# Shaping a minibinder for an insect soc-2 homolog

The target is the leucine-rich repeat protein soc-2 homolog from Ditrysia, possibly just one domain of it.

Target sequence: MDYGKIANNVLHWNYRGFTEFPLQCLHGEEDEITDIYLKENLISRIPSDIGKLNNLESLYLSGNDITELPREISKLTRLKCLDLSGNRLQYIPDEIGEVRNLKFLILDENEVCELPLRIAELRMLRYLSVCGNHVVDMVCF

Starting binder: MKKKYEIITVSIDVSKEDLKKVKNQITDVFKVKLGFKNLTILPTKPPKDDNTYRLRFIFIREVD

Backbone model:
């Protein structure tokens, strides 16, 4: 199984033409992965099994076709960086507030109209970018 | 004398119609609820649209 070397627990999957998040390729290595680069693929959905990646710290999904962020994002308690720029997101679930270690949240170039008020619970947050959207309000969902 | 700071930057595009409301909501979250100070909040225009403004915030707070 050659999805690139797992050097430093990093998956280098940019520009691979994936149409699905290749989570099944991690066969028993879920606890070893800290960083996933999936920039510029054709992924439309993040599977709910993303929550099994207990040690994930960085997830780069810019330039895909993702339409929603699953609520299981809340299980990624070590996640520090989430880049979803250049996707098709219309909403960010309230559960984003449960990703307590999140430092960088990049949502540029999506279709987001409202931000969840639970962003206030992200006490580690250092960078929030929501450029190229149509945000009109912050709300409870 | 050892001073440490936390800095949060926020960038967001907002229509002219919603500018004041969204600015106040972002400020409420980071300044009022989380205790940050604003360093700068100057709306700028993205290059493509006269009805859209880019808000850029730099929030800072001292930590011990």
């Amino acid at each position: 199984m050659d999805y690139g070397k797992i050097a430093n627990n990093v998956l280098h999957w940019n520009y691979r033409g994936f149409t699905e998040f290749p989570l099944q390729c991690l066969h028993g290595e879920e606890d070893e992965i800290t960083d996933i680069y999936l920039k510029e693929n054709l992924i439309s959905r993040i599977p709910s099994d993303i929550g099994k990646l207990n040690n994930l710290e960085s997830l780069y999904l810019s330039g895909n076709d993702i339409t929603e962020l699953p609520r299981e994002i809340s299980k990624l308690t070590r996640l520090k960086c989430l880049d979803l720029s250049g996707n098709r997101l219309q909403y960010i679930p309230d559960e984003i507030g449960e990703v307590r270690n999140l430092k960088f949240l990049i949502l540029d170039e999506n279709e987001v109209c409202e931000l969840p008020l639970r962003i206030a619970e992200l006490r580690m947050l250092r960078y929030l970018s929501v450029c190229g959207n149509h945000v009109v309000d912050m709300v409870c969902f | 004398m050892k001073k440490k700071y936390e800095i949060i930057t926020v960038s967001i595009d907002v229509s002219k119609e919603d500018l004041k409301k969204v600015k106040n909501q972002i400020t409420d979250v980071f300044k009022v609820k989380l205790g940050f100070k604003n360093l700068t909040i100057l709306p700028t225009k993205p290059p493509k649209d006269d009805n859209t403004y880019r808000l850029r915030f730099i929030f800072i707070r001292e930590v011990d």

All structures and binding effects described here are predicted by computation, and none has been measured in a laboratory.

## 1. Positions 10, 13 and 18

The first mutant changes the binder's Val10 to Glu, Asp13 to Glu and Asp18 to Met, and it comes out behind the starting design in the prediction. The first two positions lie on the binder's first strand and the third on its helix. Neither design settles into a reliable position on the target, so contacts cannot explain the difference. The starting design remains the incumbent, the best design so far.

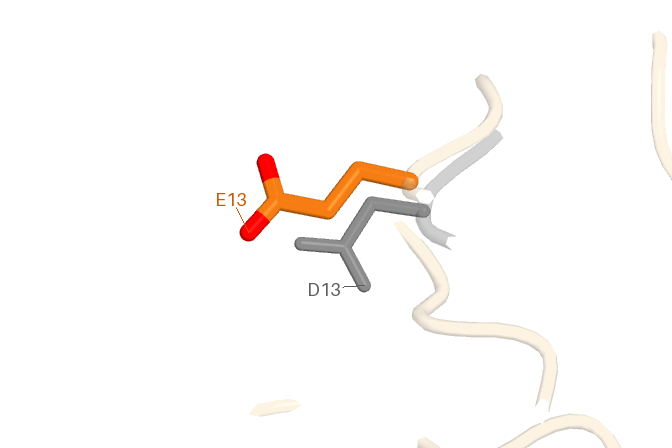
Asp13 to Glu, with the old binder laid onto the new pose, shows the old side chain in gray and the new in orange, while target residues, blue in these close-ups, are too distant to be drawn. Dashes in these pictures mark polar contacts in a single prediction; some don't hold up in repeat predictions, and the text doesn't count them.

## 2. Positions 9, 25 and 54

Changing Thr9 to Ile, Gln25 to Phe and Arg54 to Val is predicted to impair binding. These replacements put hydrophobic side chains on the first strand, the helix and the second strand, respectively. The binder's placement is still too uncertain to suggest a cause, and all three are dropped.

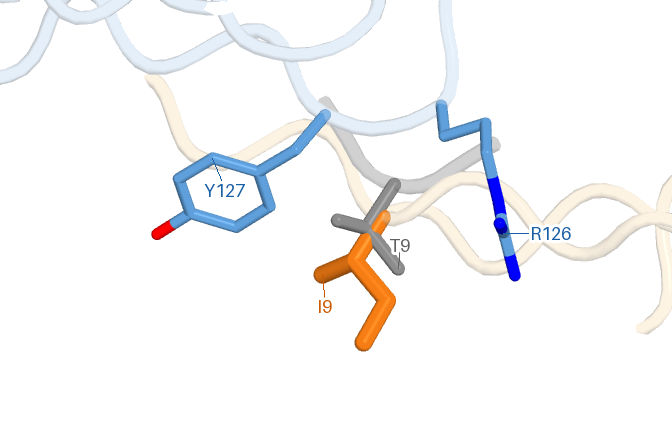
Thr9 to Ile is shown with the target's Arg126 and Tyr127.

## 3. Positions 8 and 10

Ile8 to Leu and Val10 to Ile, both on the first strand, are together predicted to boost binding. A credible binding mode now emerges: the binder's Leu8 rests against the target's Leu125 and Arg126, and Ile10 meets the target's Leu128.

Alternate residues of a strand point the same way, so these side chains form a continuous nonpolar surface. Reshaping one and lengthening the other plausibly improves the fit to the target's leucines, though their shares cannot be separated. This mutant becomes the incumbent.

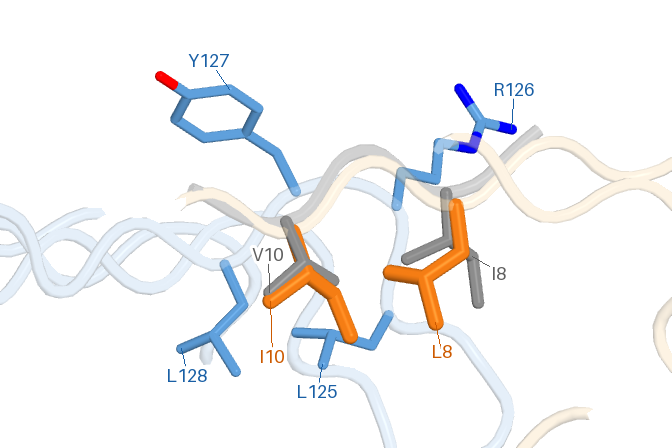
Ile8 to Leu and Val10 to Ile appear beside the target's Leu125, Arg126, Tyr127 and Leu128.

## 4. Position 18

For Asp18 to His, on the binder's helix, the predicted effect is positive. Both side chains touch the target's Val136, and the binder's Gln25 now also reaches the target's Asp137.

As a lone replacement, this one can take the credit. A largely neutral ring probably makes a better neighbor for valine than a carboxylate, which is costly to shield from water. His18 is kept.

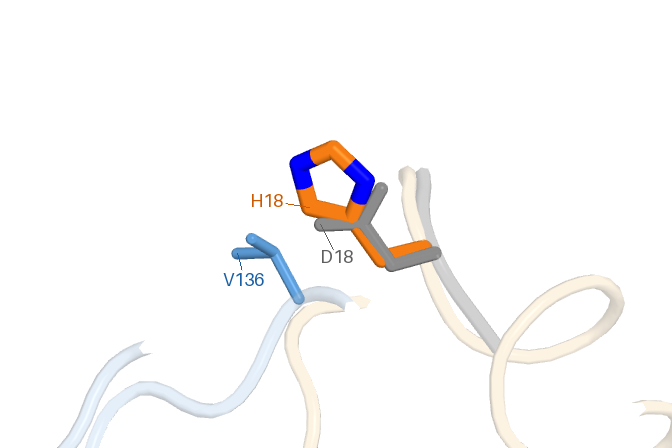
Asp18 to His is shown next to the target's Val136.

## 5. Positions 12, 22 and 33

The next mutant combines Ile12 to Val, Val22 to Ile and Lys33 to Asn, and it is predicted to stabilize the complex. On the strand, Val12 keeps isoleucine's contacts with the target's Val130 and Val135. On the helix, the longer Ile22 adds the target's Asp137 to an existing contact with Val136, and Asn33 sits against the target's Ala120, whereas lysine had no lasting partner.

The binder's Leu34 also gains the target's Arg123, while Gln25 lets go of Asp137. A closer fit along the helix may explain the result. All three replacements go forward.

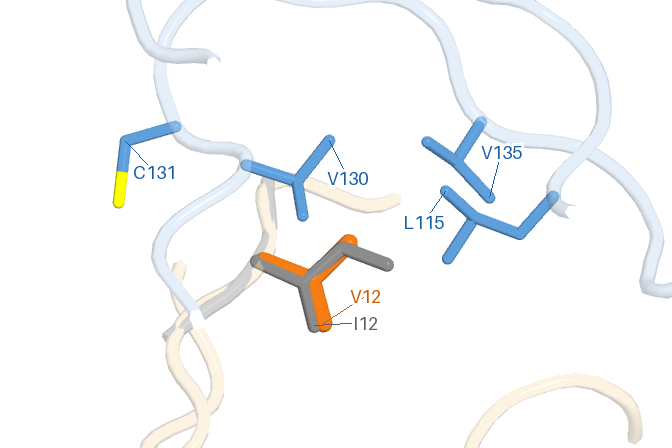
Ile12 to Val is drawn among the target's Leu115, Val130, Cys131 and Val135.

## 6. Positions 18 and 22

His18 to Met together with Ile22 to Lys is predicted to diminish binding sharply. In the incumbent, both helix residues lean on the target's Val136, with Ile22 also touching Asp137. The mutant has no dependable placement at all.

Lysine might seem a natural partner for Asp137, but bringing a charge to the valine patch may cost more than it returns. That is only an inference, since position 18 changes too. The incumbent stands.

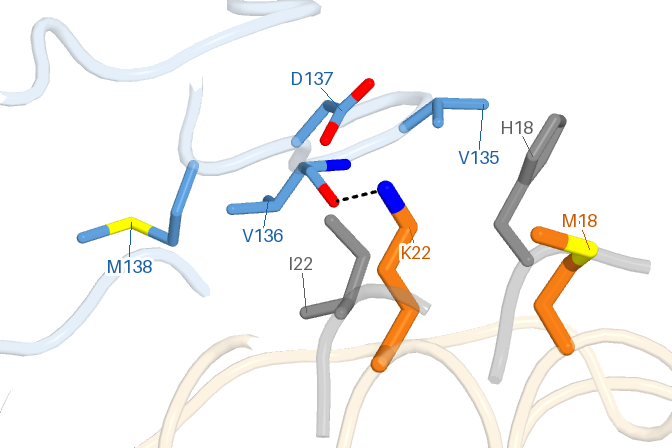
Ile22 to Lys and His18 to Met are shown with the target's Val135, Val136, Asp137 and Met138.

## 7. Positions 9 and 18

With Thr9 to Gln and His18 to Met, the design falls behind in the prediction. Like threonine, Gln9 forms backbone hydrogen bonds with the target's Arg126 and Leu128 and lies against Tyr127. Met18 still touches the target's Val136, and the binder's Val29 gains the target's Met138.

The contacts offer no clear explanation. Glutamine may support the strand less well than threonine, whose branching near the backbone favors an extended chain. Neither replacement is kept.

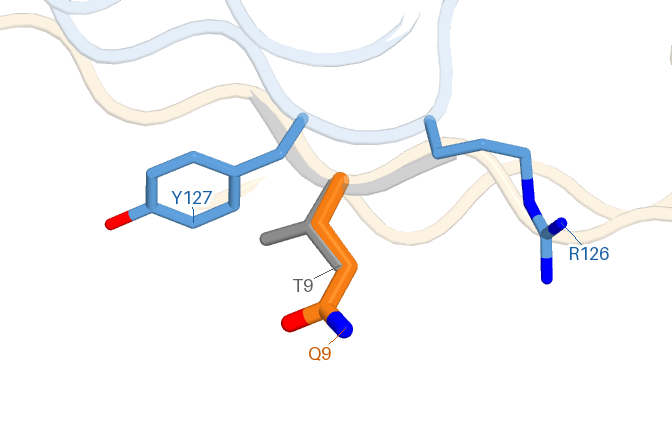
Thr9 to Gln sits beside the target's Arg126 and Tyr127.

## 8. Positions 9, 18, 22 and 33

Thr9 to Ile, His18 to Asp, Ile22 to Val and Asn33 to Lys are jointly predicted to destabilize the complex severely. Ile9 preserves the strand's contacts, while the other replacements restore starting residues on the helix. Asp18 stays on the target's Val136, Val22 trades Asp137 for Val135, and Lys33 loses Ala120.

Elsewhere, the binder's Lys21 loses its salt bridge to the target's Asp137, and the binder's Leu34 and Arg61 both lose their hold on the target's Arg123. This pattern points more to the helix than to the strand. The mutant is discarded.

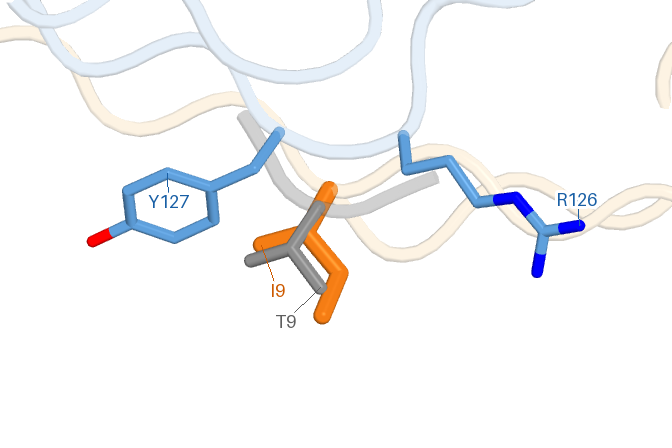
Thr9 to Ile is pictured against the target's Arg126 and Tyr127.

## 9. Positions 9, 22, 29 and 61

This mutant carries Thr9 to Ser, Ile22 to Tyr, Val29 to Ile and Arg61 to Lys, and its predicted effect is strongly negative. In the incumbent, Thr9 pairs with the target's strand, Ile22 touches the target's Val136 and Asp137, and Val29 touches Ala120. Arg61, on the second strand, hydrogen-bonds to the backbone of the target's Arg123 despite nearby positive charges.

The mutant cannot be placed with confidence. Larger side chains may crowd the helix face, but no single cause can be identified. The incumbent is unchanged.

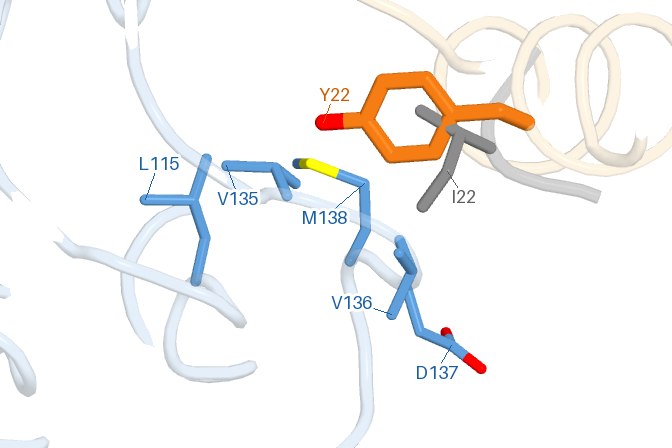
Ile22 to Tyr is shown among the target's Leu115, Val135, Val136, Asp137 and Met138.

## 10. Positions 6, 13, 22 and 34

Glu6 to Gln, Asp13 to Asn, Ile22 to Met and Leu34 to Ile put the design far behind in the prediction. Neutral Gln6 gives up the salt bridge to the target's Arg126, bonding instead to the backbone of Arg123 and Leu125. Asn13 retains aspartate's contact with the target's Cys131 and its hydrogen bond to the Gly132 backbone.

Met22 adds the target's Val135, but Ile34 keeps only Ala120 and loses Arg123. The binder's Gln25 and Val29 also part from the target's Met138 and Ala120, respectively. The missing charge pair and a looser helix are both plausible causes, and nothing is carried forward.

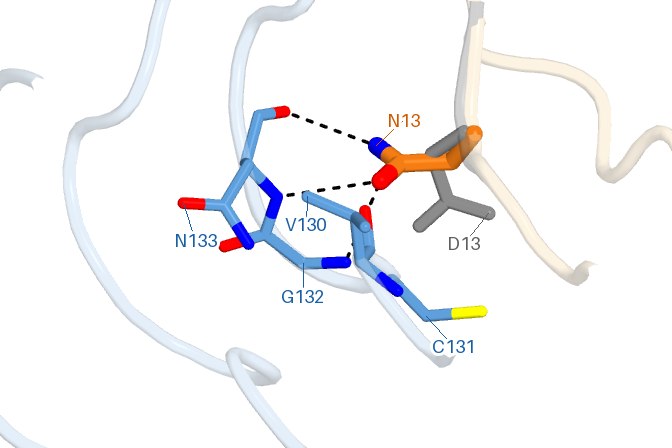
Asp13 to Asn appears with the target's Val130, Cys131, Gly132 and Asn133.

## 11. Positions 9, 22 and 34

Replacing Thr9 with Glu, Ile22 with Asn and Leu34 with Trp is predicted to impair binding. Glu9 maintains the strand pairing. Asn22 keeps the target's Val136 and bonds to the Val135 backbone, but no longer touches Asp137. Trp34 adds a contact with the target's Leu122 and a hydrogen bond to the Ala120 backbone.

The binder's Val29 gains the target's Leu117 and Met138, while Lys21 loses a hydrogen bond to the Val136 backbone. Extra contacts need not make a better design: a polar amide beside valine may offset them. The incumbent stays.

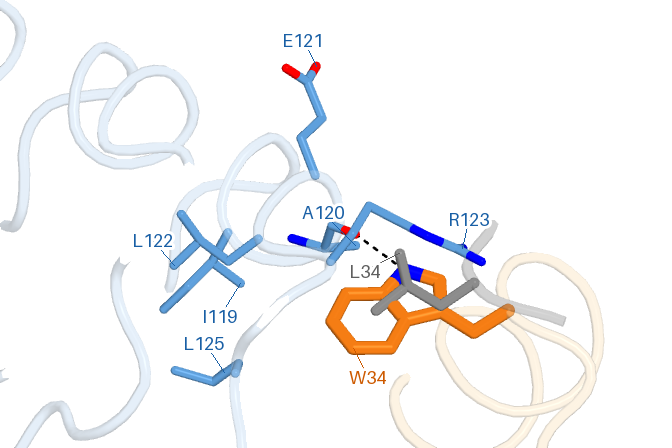
Leu34 to Trp is drawn with the target's Ile119, Ala120, Glu121, Leu122, Arg123 and Leu125.

## 12. Positions 9, 11 and 29

Thr9 to Ile, Ser11 to Glu and Val29 to Ala are predicted to improve binding. Ile9 keeps threonine's contacts. Glu11 retains serine's backbone hydrogen bonds to the target's Leu128 and Val130, and also lies along Tyr127 and hydrogen-bonds to it. On the helix, the smaller Ala29 switches from the target's Ala120 to Met138, while the binder's Lys21 loses its salt bridge to Asp137.

Ile9 and Glu11 now engage the same tyrosine, a plausible source of the gain. Because Ile9 also appeared in mutants that fell behind, it cannot be credited alone. All three join the incumbent.

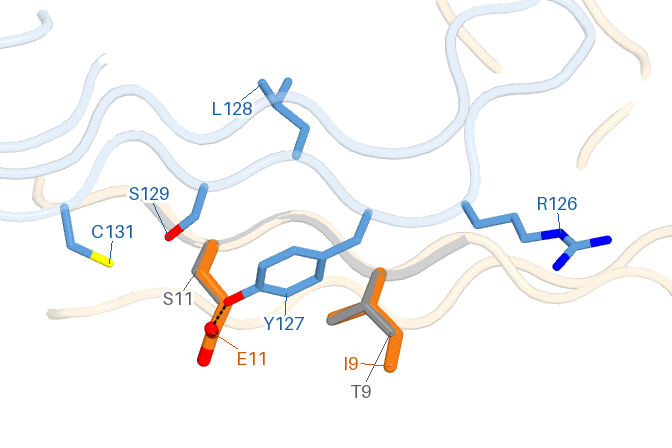
Ser11 to Glu and Thr9 to Ile are shown with the target's Arg126, Tyr127, Leu128, Ser129 and Cys131.

## 13. Positions 30 and 33

The predicted effect of Phe30 to Leu with Asn33 to Asp is heavily negative. Phe30 reaches from the helix into a hydrophobic patch formed by the target's Ile119, Ala120 and Leu125, where leucine finds no stable contact. Asp33 leaves Ala120 and only grazes the target's Arg123.

The binder's Ala29 loses the target's Met138 as well, and new contacts from the binder's Ile10, Glu11 and Ile22 do not compensate. Vacating the patch is probably costly, and the added charge may contribute. Phe30 and Asn33 remain.

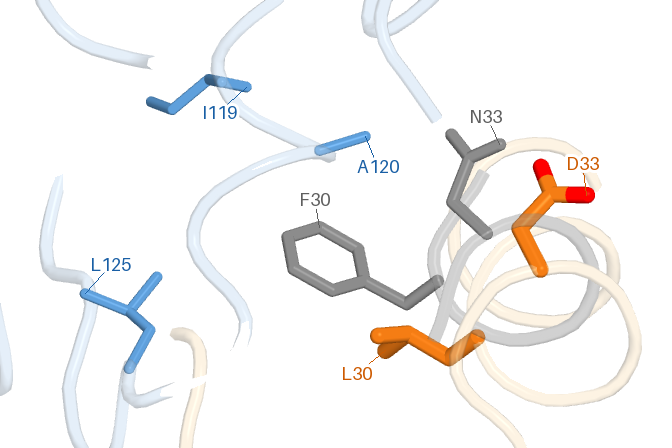
Phe30 to Leu and Asn33 to Asp are shown near the target's Ile119, Ala120 and Leu125.

## 14. Positions 11 and 12

Glu11 to Ser and Val12 to Asn are predicted to destabilize the complex markedly. Ser11 preserves the backbone pairing but abandons the target's Tyr127 for Ser129. Asn12 touches the target's Val130 and bonds to the backbone of Val135, against which valine had nestled.

The binder's Glu6 and Gln25 gain contacts, and Lys21 exchanges its bond to the target's Val136 for a salt bridge with Asp137, but Phe30 loses the target's Ile119. Releasing the tyrosine and placing a polar group between valines could both hurt. The mutant is set aside.

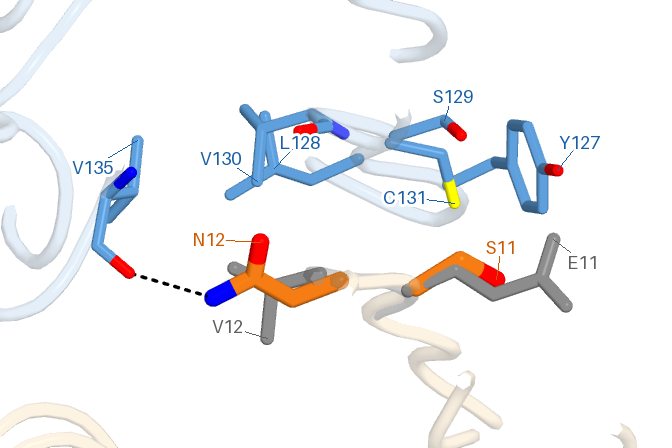
Glu11 to Ser and Val12 to Asn lie along the target's Tyr127, Leu128, Ser129, Val130, Cys131 and Val135.

## 15. Positions 10, 11 and 13

A mutant with Ile10 to Val, Glu11 to Ile and Asp13 to His comes out far behind in the prediction. The original strand residues engage the target's Leu128, Tyr127 and the Cys131–Gly132 stretch, respectively, and without them the binder's position becomes uncertain.

Valine offers less nonpolar surface, isoleucine's side chain cannot hydrogen-bond to tyrosine, and histidine is bulkier than aspartate. Any of these could matter, and none is adopted.

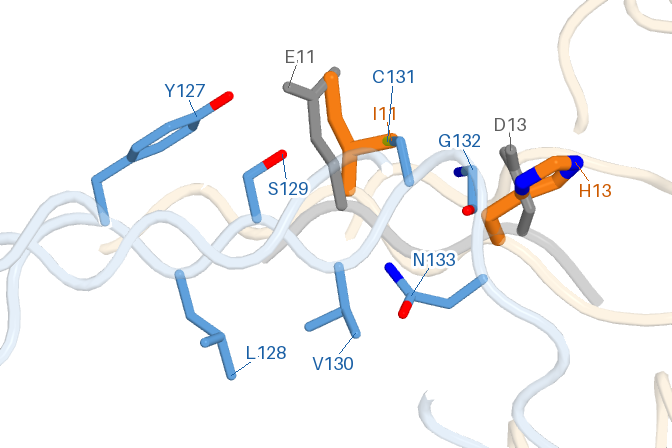
Asp13 to His and Glu11 to Ile, with the mutant laid onto the earlier design's pose, are shown beside target residues Tyr127 through Asn133.

## 16. Positions 16, 36, 49 and 50

Lys16 to Glu, Phe36 to Tyr, Asp49 to Lys and Asp50 to Pro are predicted to boost binding. None of the old residues has a persistent target contact, and neither does Glu16 on the helix or Pro50 in a loop. Also in loops, Tyr36 just brushes the target's Leu125 and Arg126, and Lys49 skims Gly132.

Such faint contacts hardly explain the gain. Proline may stiffen its loop, or the redistributed charges may help indirectly. All four are retained.

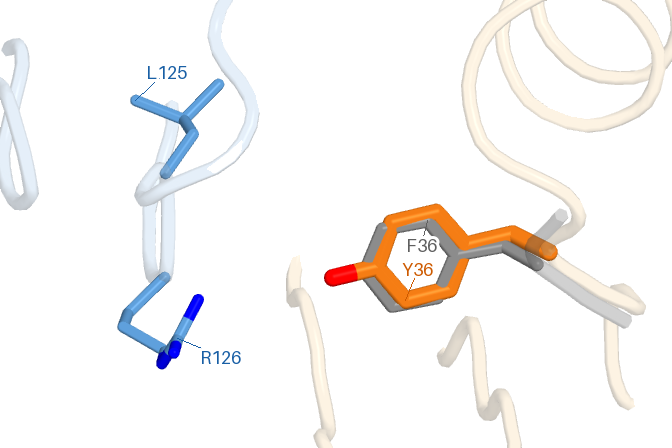
Phe36 to Tyr is shown near the target's Leu125 and Arg126.

## 17. Positions 28, 31 and 52

Asp28 to Ser, Lys31 to His and Thr52 to Trp leave predicted binding essentially unchanged. The helix positions, 28 and 31, make no sustained contact before or after. On the second strand, Trp52 reaches the target's His134, which threonine did not. That added contact brings no evident net benefit in this combination, so the incumbent holds.

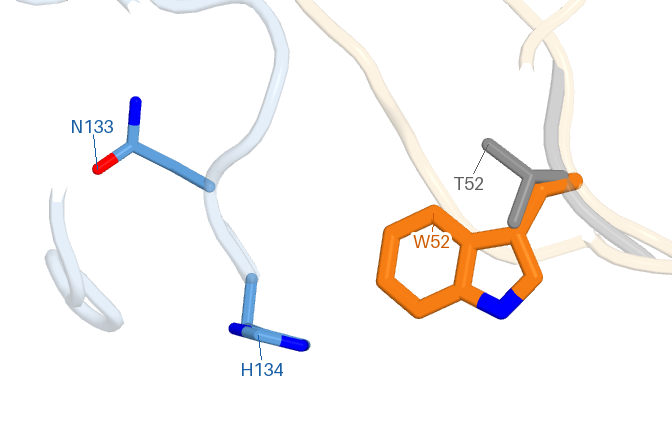
Thr52 to Trp appears beside the target's Asn133 and His134.

## 18. Positions 9, 30 and 54

Ile9 to Lys, Phe30 to Tyr and Arg54 to Ala are predicted to diminish binding greatly. Lys9 keeps the strand contacts but brings a positive charge near the target's Arg126. Tyr30 holds only the target's Ala120, losing Ile119 and Leu125. Ala54 cannot reach the target's Cys131 as arginine did, and the binder's Ala29 loses Met138.

Tyrosine's hydroxyl may suit the hydrophobic patch poorly, although position 30 is never changed alone. The replacements are rejected.

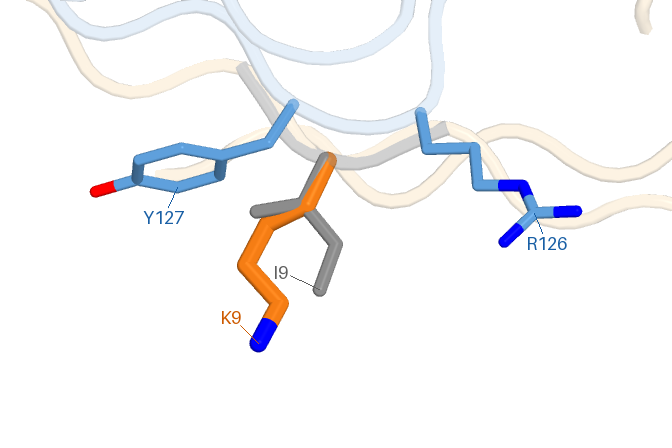
Ile9 to Lys is drawn with the target's Arg126 and Tyr127.

## What this target wants

The best design is mutant 16, which comes out far ahead of the start in the prediction and has a confidently modelled interface.

Final binder: MKKKYEILIIEVDVSEEHLKKIKNQITDAFKVNLGYKNLTILPTKPPKKPNTYRLRFIFIREVD

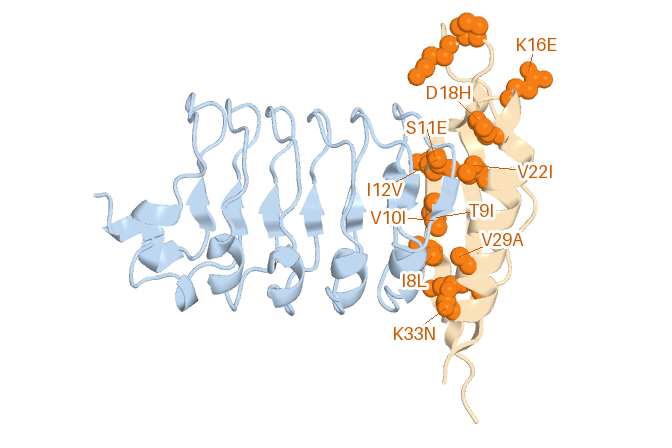
The whole final complex shows the target in pale blue, the binder in pale orange and the side chains that differ from the start as orange spheres.

The predictions favor a binder strand whose backbone, at positions 9 and 11, pairs with the target's Arg126, Leu128 and Val130. One face should be aliphatic, with Leu8, Ile10 and Val12 covering the target's Leu125, Leu128, Val130 and Val135. On the other, Ile9 and a hydrogen-bonding Glu11 engage the target's Tyr127. At the ends, an acidic Glu6 pairs with the target's Arg126, and Asp13 meets Cys131 and Gly132. From the second strand, Arg54 and Arg61 reach the target's Cys131 and Arg123.

On the helix, the predictions favor His18 and a branched, nonpolar Ile22 at the target's Val136, with Lys21 bonding to that residue's backbone. Gln25, Ile26 and a small Ala29 gather around the target's Met138. Phe30 fills the patch at the target's Ile119, Ala120 and Leu125, with neutral Asn33 and Leu34 alongside.

Most replacements were tested in groups, so the cautions are tentative. The predictions argue against aspartate at 18, polar or aromatic residues at 22, a polar side chain at 12, charge at 33, and trading away Glu6, Glu11 or Phe30. They favor side chains that match the chemistry of each patch over those that merely touch more of the target.